The binder covers a largely hydrophobic patch of helices and loops on its target, a VapC family toxin from a Microbacterium type II toxin-antitoxin system. It is a 63-residue minibinder that meets this surface with two helices. Every structure and binding outcome here comes from computation, and nothing was measured.

Target sequence: MIYVDSCLVIYAVERDDETGDRARAALSATDTPLATSPLVMLEALVKPMRDADAEAQVRMWSAFDQFELLPVDADAYLDAALLRARHRSLRTADALHLAVARHAGCTALWTNDSRLAEASGGLAVDVIRAG

Starting binder: MSLEEELEELRDQIFENLEKIADIFDSGPDDAESDEAIFRHLNRIVELYKQIKAVKRKIAEEQ

In silico complex, binder last:
């Protein structure tokens, strides 16, 4: 199972350029089950909700159809805090994505963030720049 | 209630939970009680999303 972070989902929906093309290609090219978390929903949906942008909401919901949604529990939250203590440049959201992916037993975390890729011990892959 | 109306209701409930989390981040205190509220809303979203997937499967079966 592959964990997909917020930047890939947002790029796949919103970007019309090469970055958007690479995100869409990565999401469509695998037979491996894809997962995300409600943290990604927060990052992707709050702006369309607050803007009352019904078309943007429909596009985001359609993108989420391909994902299983993973829980964020207390153990993942504590693991995120420990990750940040060891990797001081790591942002809270990135640490949470990594902790959720590890807790669920995901075999990869797909991102566009090289700092997350470097902090992850090989779990996180930058699928935009590497593709 | 039709399956499409159920789907919209479930999405609206997810939006309510997302807005609660956003409000906590924007203006809530950074303490253990706020963290537990965030967890409750996040986990509620997961449960609602499971129901959305079930409703969408039923819609697909009717076509």
């Amino acid at each position: 199972m592959i964990y997909v972070d917020s930047c890939l989902v947002i790029y796949a929906v919103e970007r019309d350029d090469e970055t958007g093309d690479r995100a869409r290609a990565a999401l469509s090219a695998t037979d491996t089950p894809l997962a995300t978390s409600p943290l990604v929903m927060l990052e992707a949906l709050v702006k369309p909700m607050r803007d009352a942008d019904a078309e943007a909401q429909v596009r985001m919901w359609s993108a989420f159809d391909q994902f299983e949604l993973l829980p964020v529990d207390a153990d993942a939250y504590l693991d995120a805090a420990l990750l940040r203590a060891r990797h001081r440049s790591l942002r809270t959201a990135d640490a949470l994505h990594l902790a959720v992916a590890r807790h669920a037993g995901c075999t990869a975390l797909w991102t566009n963030d090289s700092r997350l890729a470097e902090a992850s011990g090989g779990l996180a892959v930058d699928v935009i720049r590497a593709g | 209630m039709s399956l499409e109306e159920e789907l919209e209701e479930l999405r609206d409930q997810i939006f309510e939970n997302l807005e609660k989390i956003a409000d906590i981040f924007d203006s809530g205190p950074d303490d253990a009680e706020s963290d537990e509220a965030i967890f409750r809303h996040l986990n509620r979203i997961v449960e609602l999303y499971k129901q959305i997937k079930a409703v969408k499967r039923k819609i697909a079966e009717e076509q």

Each variant is built on and compared with the working design, the best so far. Substitutions are always in the binder, and the residues they touch belong to the target.

## Variant 1

Q: Suppose we swap in p.Phe15Ala/p.Leu18His. On the first helix, Phe15 touches target Leu45, Met49, Gln57 and Trp61, while Leu18 touches Met41, Leu42, Leu45 and Met49. Is that a predicted upgrade?

A: No, a large predicted downgrade, with no reliable placement of the binder. Removing a ring and adding polarity probably undermines the hydrophobic packing.

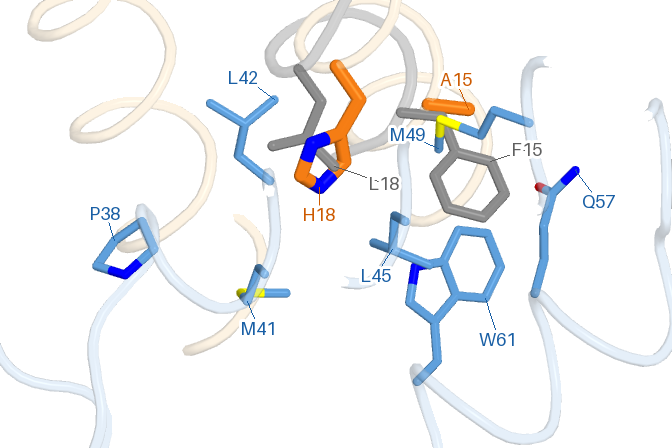
The site of p.Phe15Ala/p.Leu18His by target Leu45, Met49 and Trp61, with old side chains gray, new ones orange and target residues blue. Here and below, any dashes link polar atoms that lie close in one sampled model; only those that persist from model to model count as bonds in the text.

## Variant 2

Q: Could p.Ile14Val/p.Ala22Lys/p.Asp26Glu/p.Asp35Ala boost predicted affinity? Ile14 touches target Trp61, Ala22 grazes Leu42 and Arg50, Asp26 forms a salt bridge with Arg50, and Asp35 hydrogen-bonds to Tyr77.

A: No, predicted binding falls. Val14 and Ala35 still touch their partners, but the salt bridge and hydrogen bond disappear. Lys22 reaches target Val46 and Arg50, where like charges probably repel.

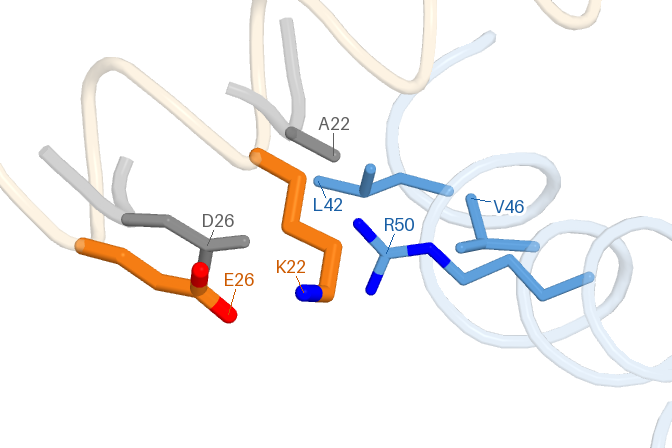
Substitutions p.Ala22Lys/p.Asp26Glu beside target Leu42, Val46 and Arg50.

## Variant 3

Q: Our budget covers only predicted improvements. Does p.Phe15Met/p.Ile45Met/p.Val46Tyr/p.Tyr49Phe qualify? Phe15 lies against target Leu45, Met49, Gln57 and Trp61. On the second helix, Ile45 and Val46 touch Pro38, while Tyr49 touches Met41 and Leu69 and hydrogen-bonds to the Phe64 and Phe67 backbone.

A: It doesn't; predicted binding goes down. Met15 keeps only target Met49, Met45 stays on Pro38, Tyr46 shifts to Leu69, Leu70 and Pro71, and Phe49 packs without hydrogen bonds. Thinner packing at 15 may contribute.

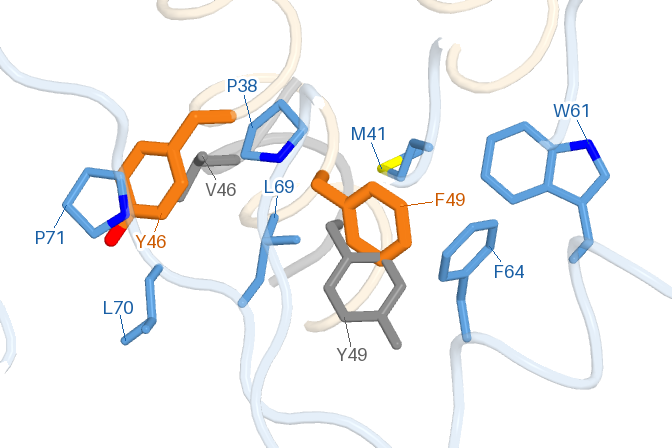
Substitutions p.Val46Tyr/p.Tyr49Phe near target Pro38, Met41, Phe64 and Leu69.

## Variant 4

Q: Suppose p.Phe15Tyr/p.Phe39Ile is present. Phe15 meets target Leu45, Met49, Gln57 and Trp61, and Phe39 meets Ala74 and Tyr77. Is this a poorer binder in the prediction?

A: No, it is predicted to be better and becomes the working design. Tyr15 keeps the ring's contacts and adds hydrogen bonds to target Gln57 and Trp61, a plausible source of the gain. Ile39 keeps its partners and adds Asp73, so it may share the credit.

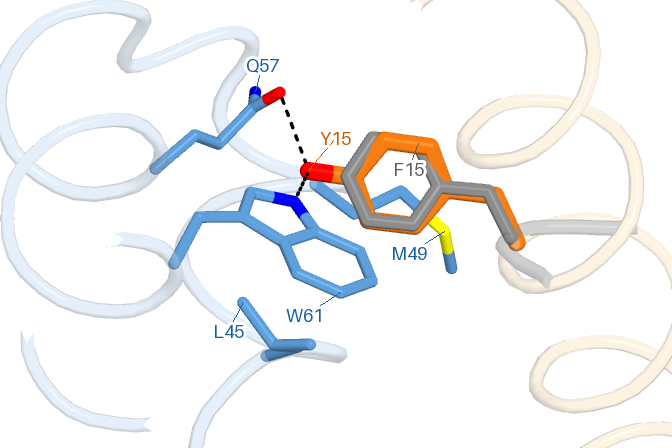
Substitution p.Phe15Tyr among target Leu45, Met49, Gln57 and Trp61.

## Variant 5

Q: Is p.Arg11Lys/p.Tyr15Phe/p.Ile39Lys/p.Leu42Arg a predicted upgrade? Arg11 touches target Trp61, Tyr15 hydrogen-bonds to Gln57 and Trp61, Ile39 touches Asp73, Ala74 and Tyr77, and binder Leu42 covers Pro38, Leu39 and Val72.

A: No, a steep predicted downgrade, leaving the pose uncertain. The starting design docks with Phe15, so suspicion falls more on the charges placed against hydrophobic surface at 39 and 42.

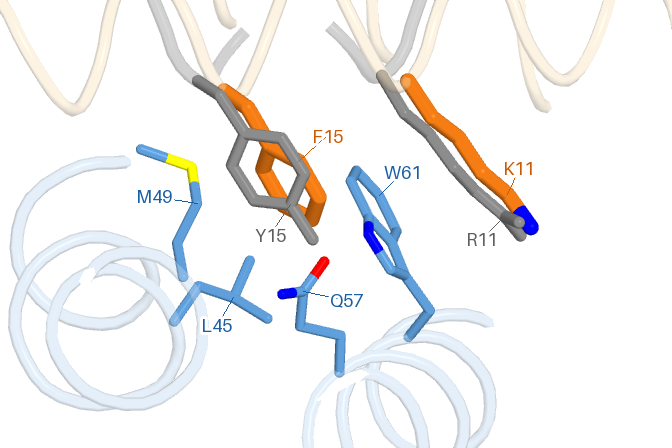
The site of p.Arg11Lys/p.Tyr15Phe by target Met49, Gln57 and Trp61.

## Variant 6

Q: Could p.Arg11Lys/p.Glu19Gln raise predicted affinity? Arg11 rests on target Trp61 and Glu19 on Met49.

A: No, binding is expected to stay level. Lys11 still touches Trp61, and Gln19 only brushes Met49 and Arg50. The charge at 19 seems dispensable.

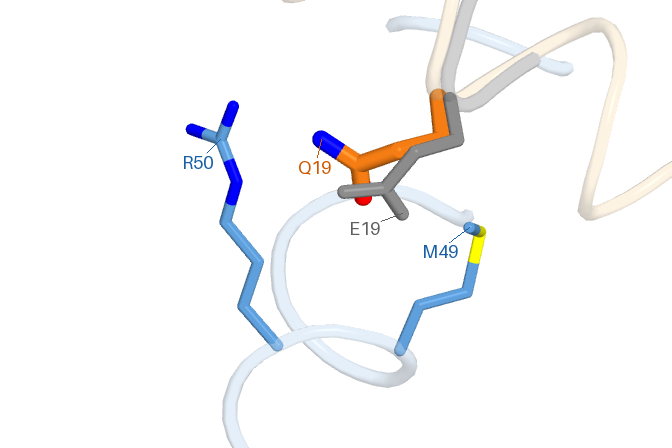
Substitution p.Glu19Gln near target Met49 and Arg50.

## Variant 7

Q: Does p.Leu18His/p.Glu19Tyr qualify as a predicted improvement? Leu18 sits against target Met41, Leu42 and Leu45, and Glu19 against Met49.

A: It doesn't; predicted binding drops sharply. Both new residues keep those partners, although binder Tyr15, Phe25 and Ile39 lose some packing. A polar histidine in a hydrophobic hollow is the likely burden, echoing variant 1.

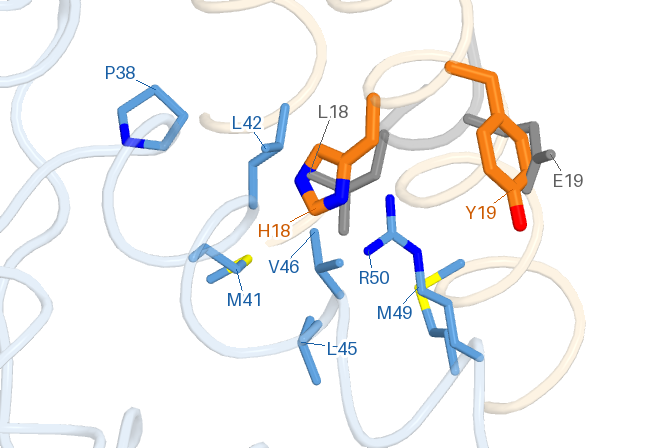
Substitutions p.Leu18His/p.Glu19Tyr facing target Met41, Leu42, Leu45 and Met49.

## Variant 8

Q: With p.Arg11Met/p.Ile38Val, is the binder predicted to be poorer? Arg11 contacts target Trp61, and Ile38 skims Tyr77.

A: No, it is predicted to be about as good as before. Met11 and Val38 keep similar contacts, suggesting that Trp61 needs no positive charge beside it.

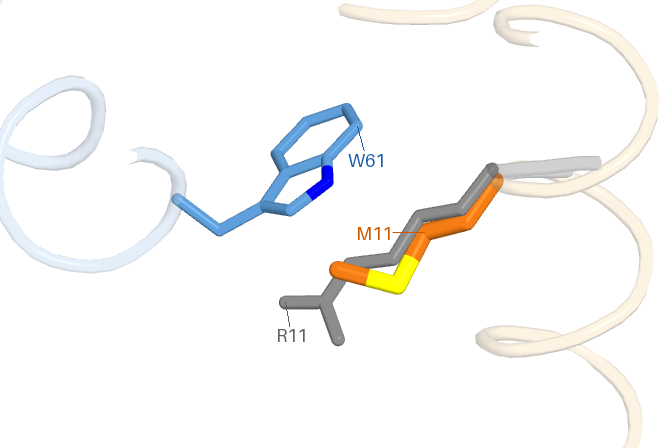
Substitution p.Arg11Met against target Trp61.

## Variant 9

Q: Suppose we introduce p.Leu18Ile/p.Ile21Val. Leu18 touches target Met41, Leu42 and Leu45, and Ile21 also touches target Leu42. Is that a predicted upgrade?

A: Yes, a predicted upgrade, and the new working design. Ile18 trades target Met41 for Met49, Val21 keeps its partner, and binder Asp35 gains a hydrogen bond to Tyr77. These branched hydrophobic side chains may fit more snugly, though neither is tried alone.

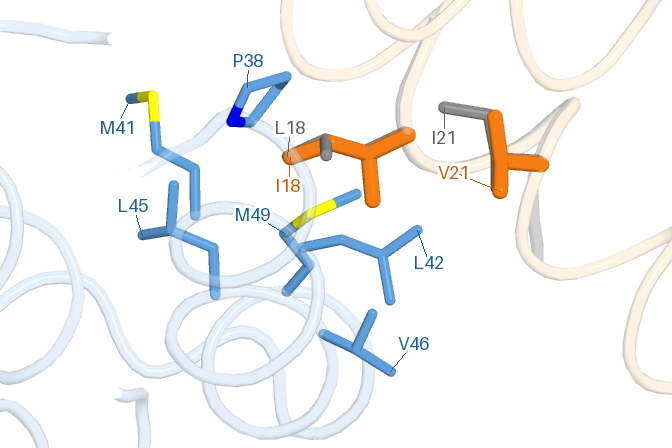
Substitutions p.Leu18Ile/p.Ile21Val near target Met41, Leu42, Leu45 and Met49.

## Variant 10

Q: Could p.Asp35Ala/p.Arg44Glu strengthen predicted binding? Asp35 touches and hydrogen-bonds to target Tyr77, while Arg44 has no lasting partner.

A: No, predicted binding holds level. Ala35 still touches Tyr77 and Glu44 stays unengaged, so the hydrogen bond appears to matter little.

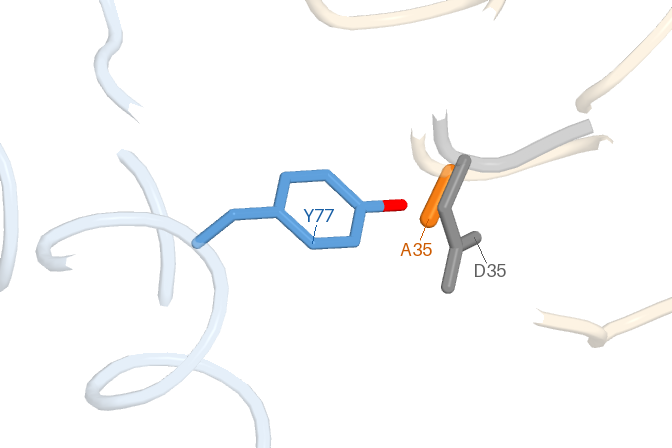
Substitution p.Asp35Ala beside target Tyr77.

## Variant 11

Q: If only predicted gains count, does p.Glu19Asp/p.Phe25Tyr/p.Ile39Lys/p.Tyr49Ile qualify? Glu19 touches target Met49, Phe25 touches Leu39, and Ile39 touches Ala74 and Tyr77. Tyr49 meets Met41, Phe64 and Leu69 and makes backbone hydrogen bonds.

A: It doesn't; predicted binding falls steeply, and no dependable complex emerges. Lys39, shared with variant 5, is one suspect, but the four changes cannot be separated.

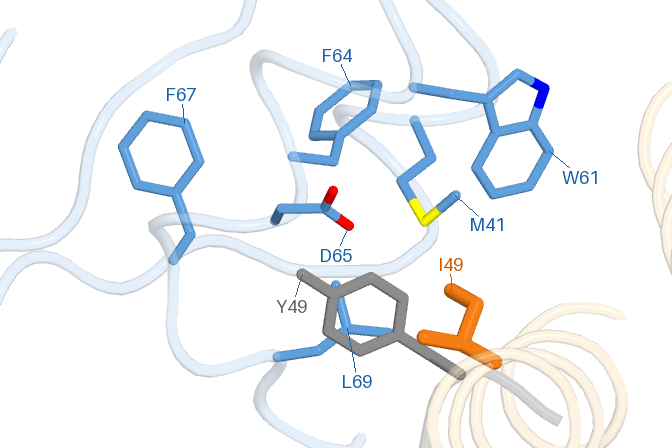
The site of p.Tyr49Ile by target Met41, Phe64, Phe67 and Leu69.

## Variant 12

Q: Does p.Phe25His/p.Asp35Leu/p.Leu42Met/p.Ile45Glu make a poorer binder in the model? Phe25 touches target Leu39, Asp35 bonds to Tyr77, binder Leu42 covers Pro38 and Val72, and Ile45 touches Pro38.

A: No, predicted binding is much as before. His25 makes only glancing contact, Leu35 and Glu45 stay on Tyr77 and Pro38, and Met42 adds target Leu39. Methionine preserves the hydrophobic character at 42, and gains may offset losses.

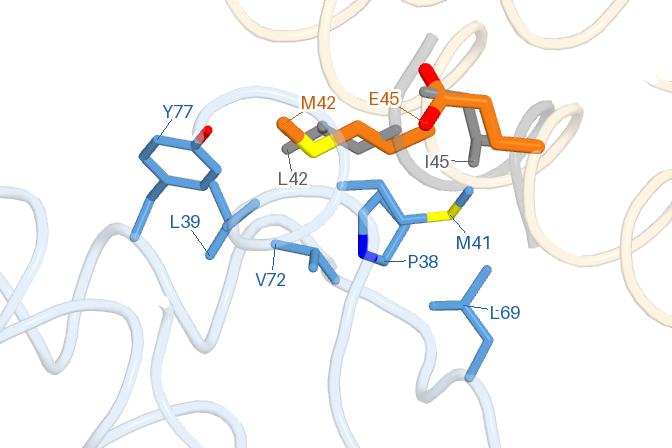
Substitutions p.Leu42Met/p.Ile45Glu near target Pro38, Leu39 and Val72.

## Variant 13

Q: Would p.Arg11Gln/p.Lys58Gln upgrade predicted binding? Arg11 leans on target Trp61, and Lys58 has no regular contact.

A: No, the prediction is a wash. Gln11 keeps Trp61 and Gln58 remains uninvolved, so neither charge seems necessary.

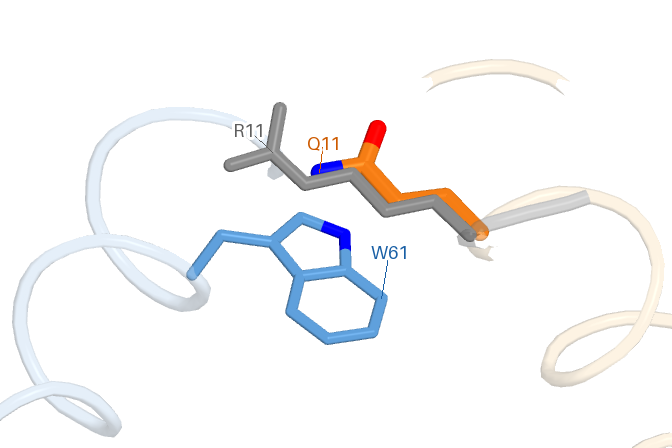
Substitution p.Arg11Gln next to target Trp61.

## Variant 14

Q: Could p.Ala22Trp/p.Val46Asp boost predicted affinity? Ala22 grazes target Leu42, and binder Val46 rests on Pro38 and Leu69.

A: No, predicted binding weakens. Trp22 reaches target Leu42, Val46 and Arg50, but Asp46 hardly meets Pro38 or Leu69, and binder Asn43 loses its hydrogen bond to the Val72 backbone. A carboxylate probably suits this nonpolar spot poorly, though tryptophan's bulk could also hurt.

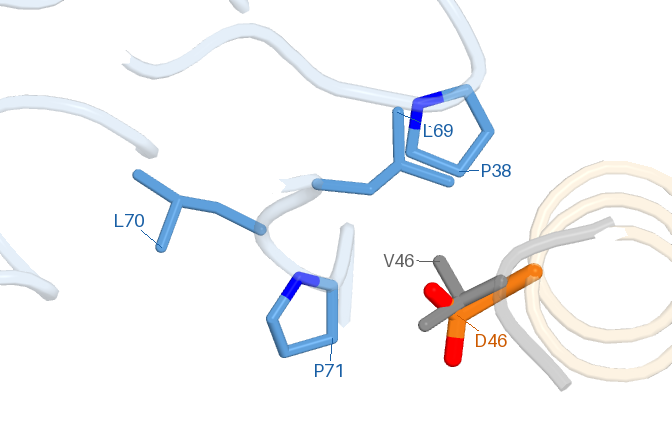
Substitution p.Val46Asp near target Pro38, Leu69 and Pro71.

## Variant 15

Q: Does p.Arg11Gln/p.Ile14Val/p.Tyr49Asn/p.Lys53Arg qualify as a predicted gain? Arg11 and Ile14 touch target Trp61. Tyr49 meets Met41, Phe64 and Leu69 and bonds to the Phe64 and Phe67 backbone. Lys53 bonds to the Phe67 backbone and pairs with Glu68.

A: It qualifies; predicted binding rises, making this the working design. Gln11 and Val14 keep Trp61, while Asn49 keeps only Leu69. Arg53 gives up Glu68 but touches Asp65 and hydrogen-bonds to the backbone of both Asp65 and Phe67. Arginine's multiple donors may suit these carbonyls, yet the contacts do not fully explain a gain despite losing tyrosine.

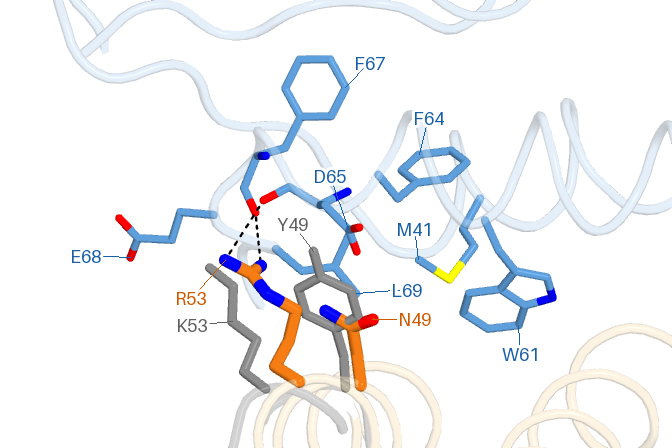
Substitutions p.Tyr49Asn/p.Lys53Arg near target Phe64, Asp65, Phe67 and Leu69.

## Variant 16

Q: Suppose p.Ile18Asp/p.Val46Ile is present. Ile18 contacts target Leu42, Leu45 and Met49, and binder Val46 contacts Pro38 and Leu69. Does predicted binding become poorer?

A: Yes, far poorer in the prediction, with no trustworthy pose. Burying a charge at 18 is a likelier cause than the modest enlargement at 46.

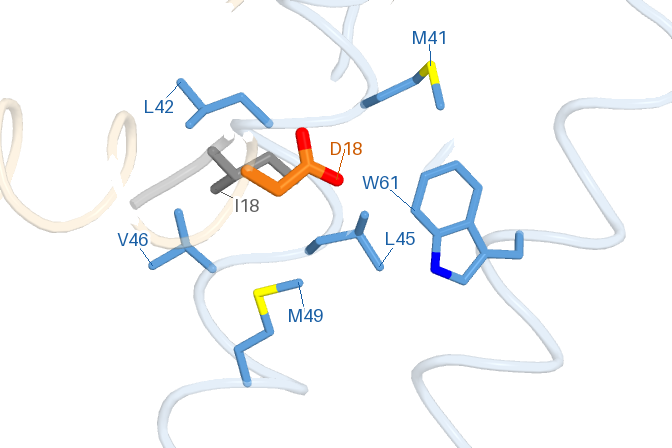
The site of p.Ile18Asp by target Leu42, Leu45 and Met49.

## Variant 17

Q: Is p.Gln11Thr/p.Asp26Trp/p.Ile38Tyr/p.Ile52Phe a predicted upgrade? Gln11 and Ile52 touch target Trp61, Asp26 brushes Arg50, and Ile38 touches Tyr77.

A: No, a large predicted downgrade. Tyr38 adds target Leu96, Trp26 only brushes Arg50, and Phe52 keeps Trp61 while Thr11 lets go. Binder Tyr15 loses Leu45 and both hydrogen bonds, suggesting that the changes around Trp61 disturb its fit.

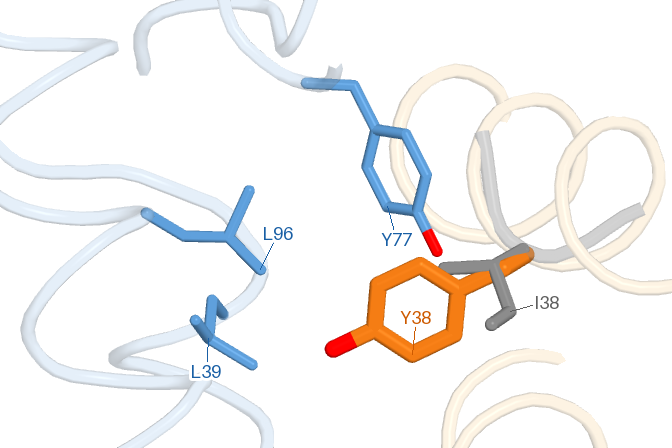
Substitution p.Ile38Tyr near target Leu39, Tyr77 and Leu96.

## Variant 18

Q: Could p.Phe25Leu/p.Asp35Ala lift predicted affinity? Phe25 touches target Leu39, and Asp35 touches Tyr77.

A: No, binding is expected to stay flat. Leu25 loses steady contact and Ala35 keeps Tyr77, so both positions look peripheral.

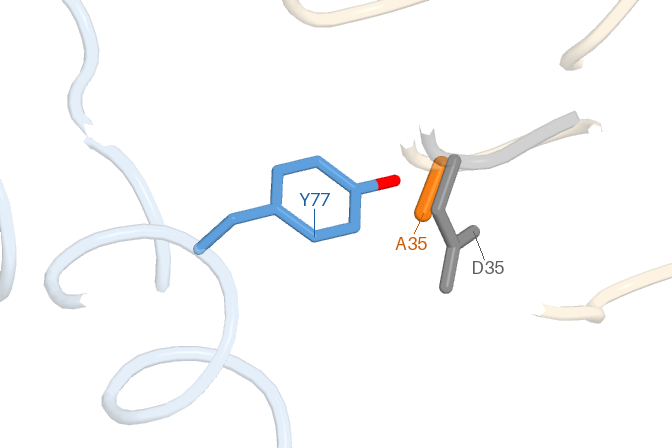
Substitution p.Asp35Ala against target Tyr77.

## Variant 19

Q: On a budget limited to predicted improvements, does p.Ala22Glu/p.Arg53Leu qualify? Ala22 skims target Leu42 and Arg50, and Arg53 hydrogen-bonds to the Asp65 and Phe67 backbone.

A: It doesn't; predicted binding plunges, and the binder's position is unresolved. Leucine's side chain cannot make those hydrogen bonds, a likely cost, though Glu22 may also interfere.

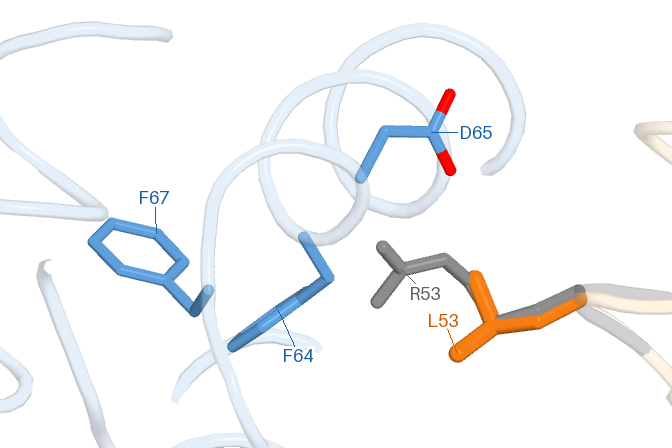
Substitution p.Arg53Leu, overlaid on the earlier design's pose, near target Phe64, Asp65 and Phe67.

## What this target favors

The best design is variant 15, which carries forward the substitutions of variants 4 and 9. It is predicted to bind far better than the start, with a confidently modelled interface.

Final binder: MSLEEELEELQDQVYENIEKVADIFDSGPDDAESDEAIIRHLNRIVELNKQIRAVKRKIAEEQ

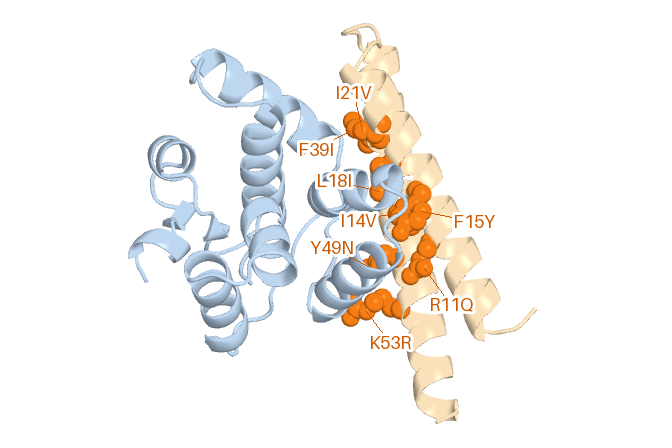
The whole final complex, with the target pale blue, the binder pale orange and side chains that differ from the start as orange spheres.

Substitutions always come in groups here, so preferences at single positions are inferences. On the binder's first helix, the predictions favor tyrosine at 15, packing and hydrogen-bonding beside target Gln57 and Trp61. They favor aliphatic residues at 18 and 21 against the patch formed by target Leu42, Leu45 and Met49. Binder Val14 and Ile52 flank Trp61, while position 11 accepts arginine, lysine, methionine or glutamine.

On the second helix, the predictions favor hydrophobic side chains at 39, 42 and 46, covering target Pro38, Leu69, Val72, Ala74 and Tyr77. Position 53 appears to need hydrogen-bond donors for the Asp65 and Phe67 backbone, and arginine there does well alongside Asn49. Binder positions 25, 35, 44 and 58 look tolerant.

The predictions argue against polar or charged residues at binder position 18, charges at 39, 42 or 46, and losing the ring at 15 or the donors at 53. Every variant that enlarges binder Ala22 also fares worse, so keeping it small is the safer choice.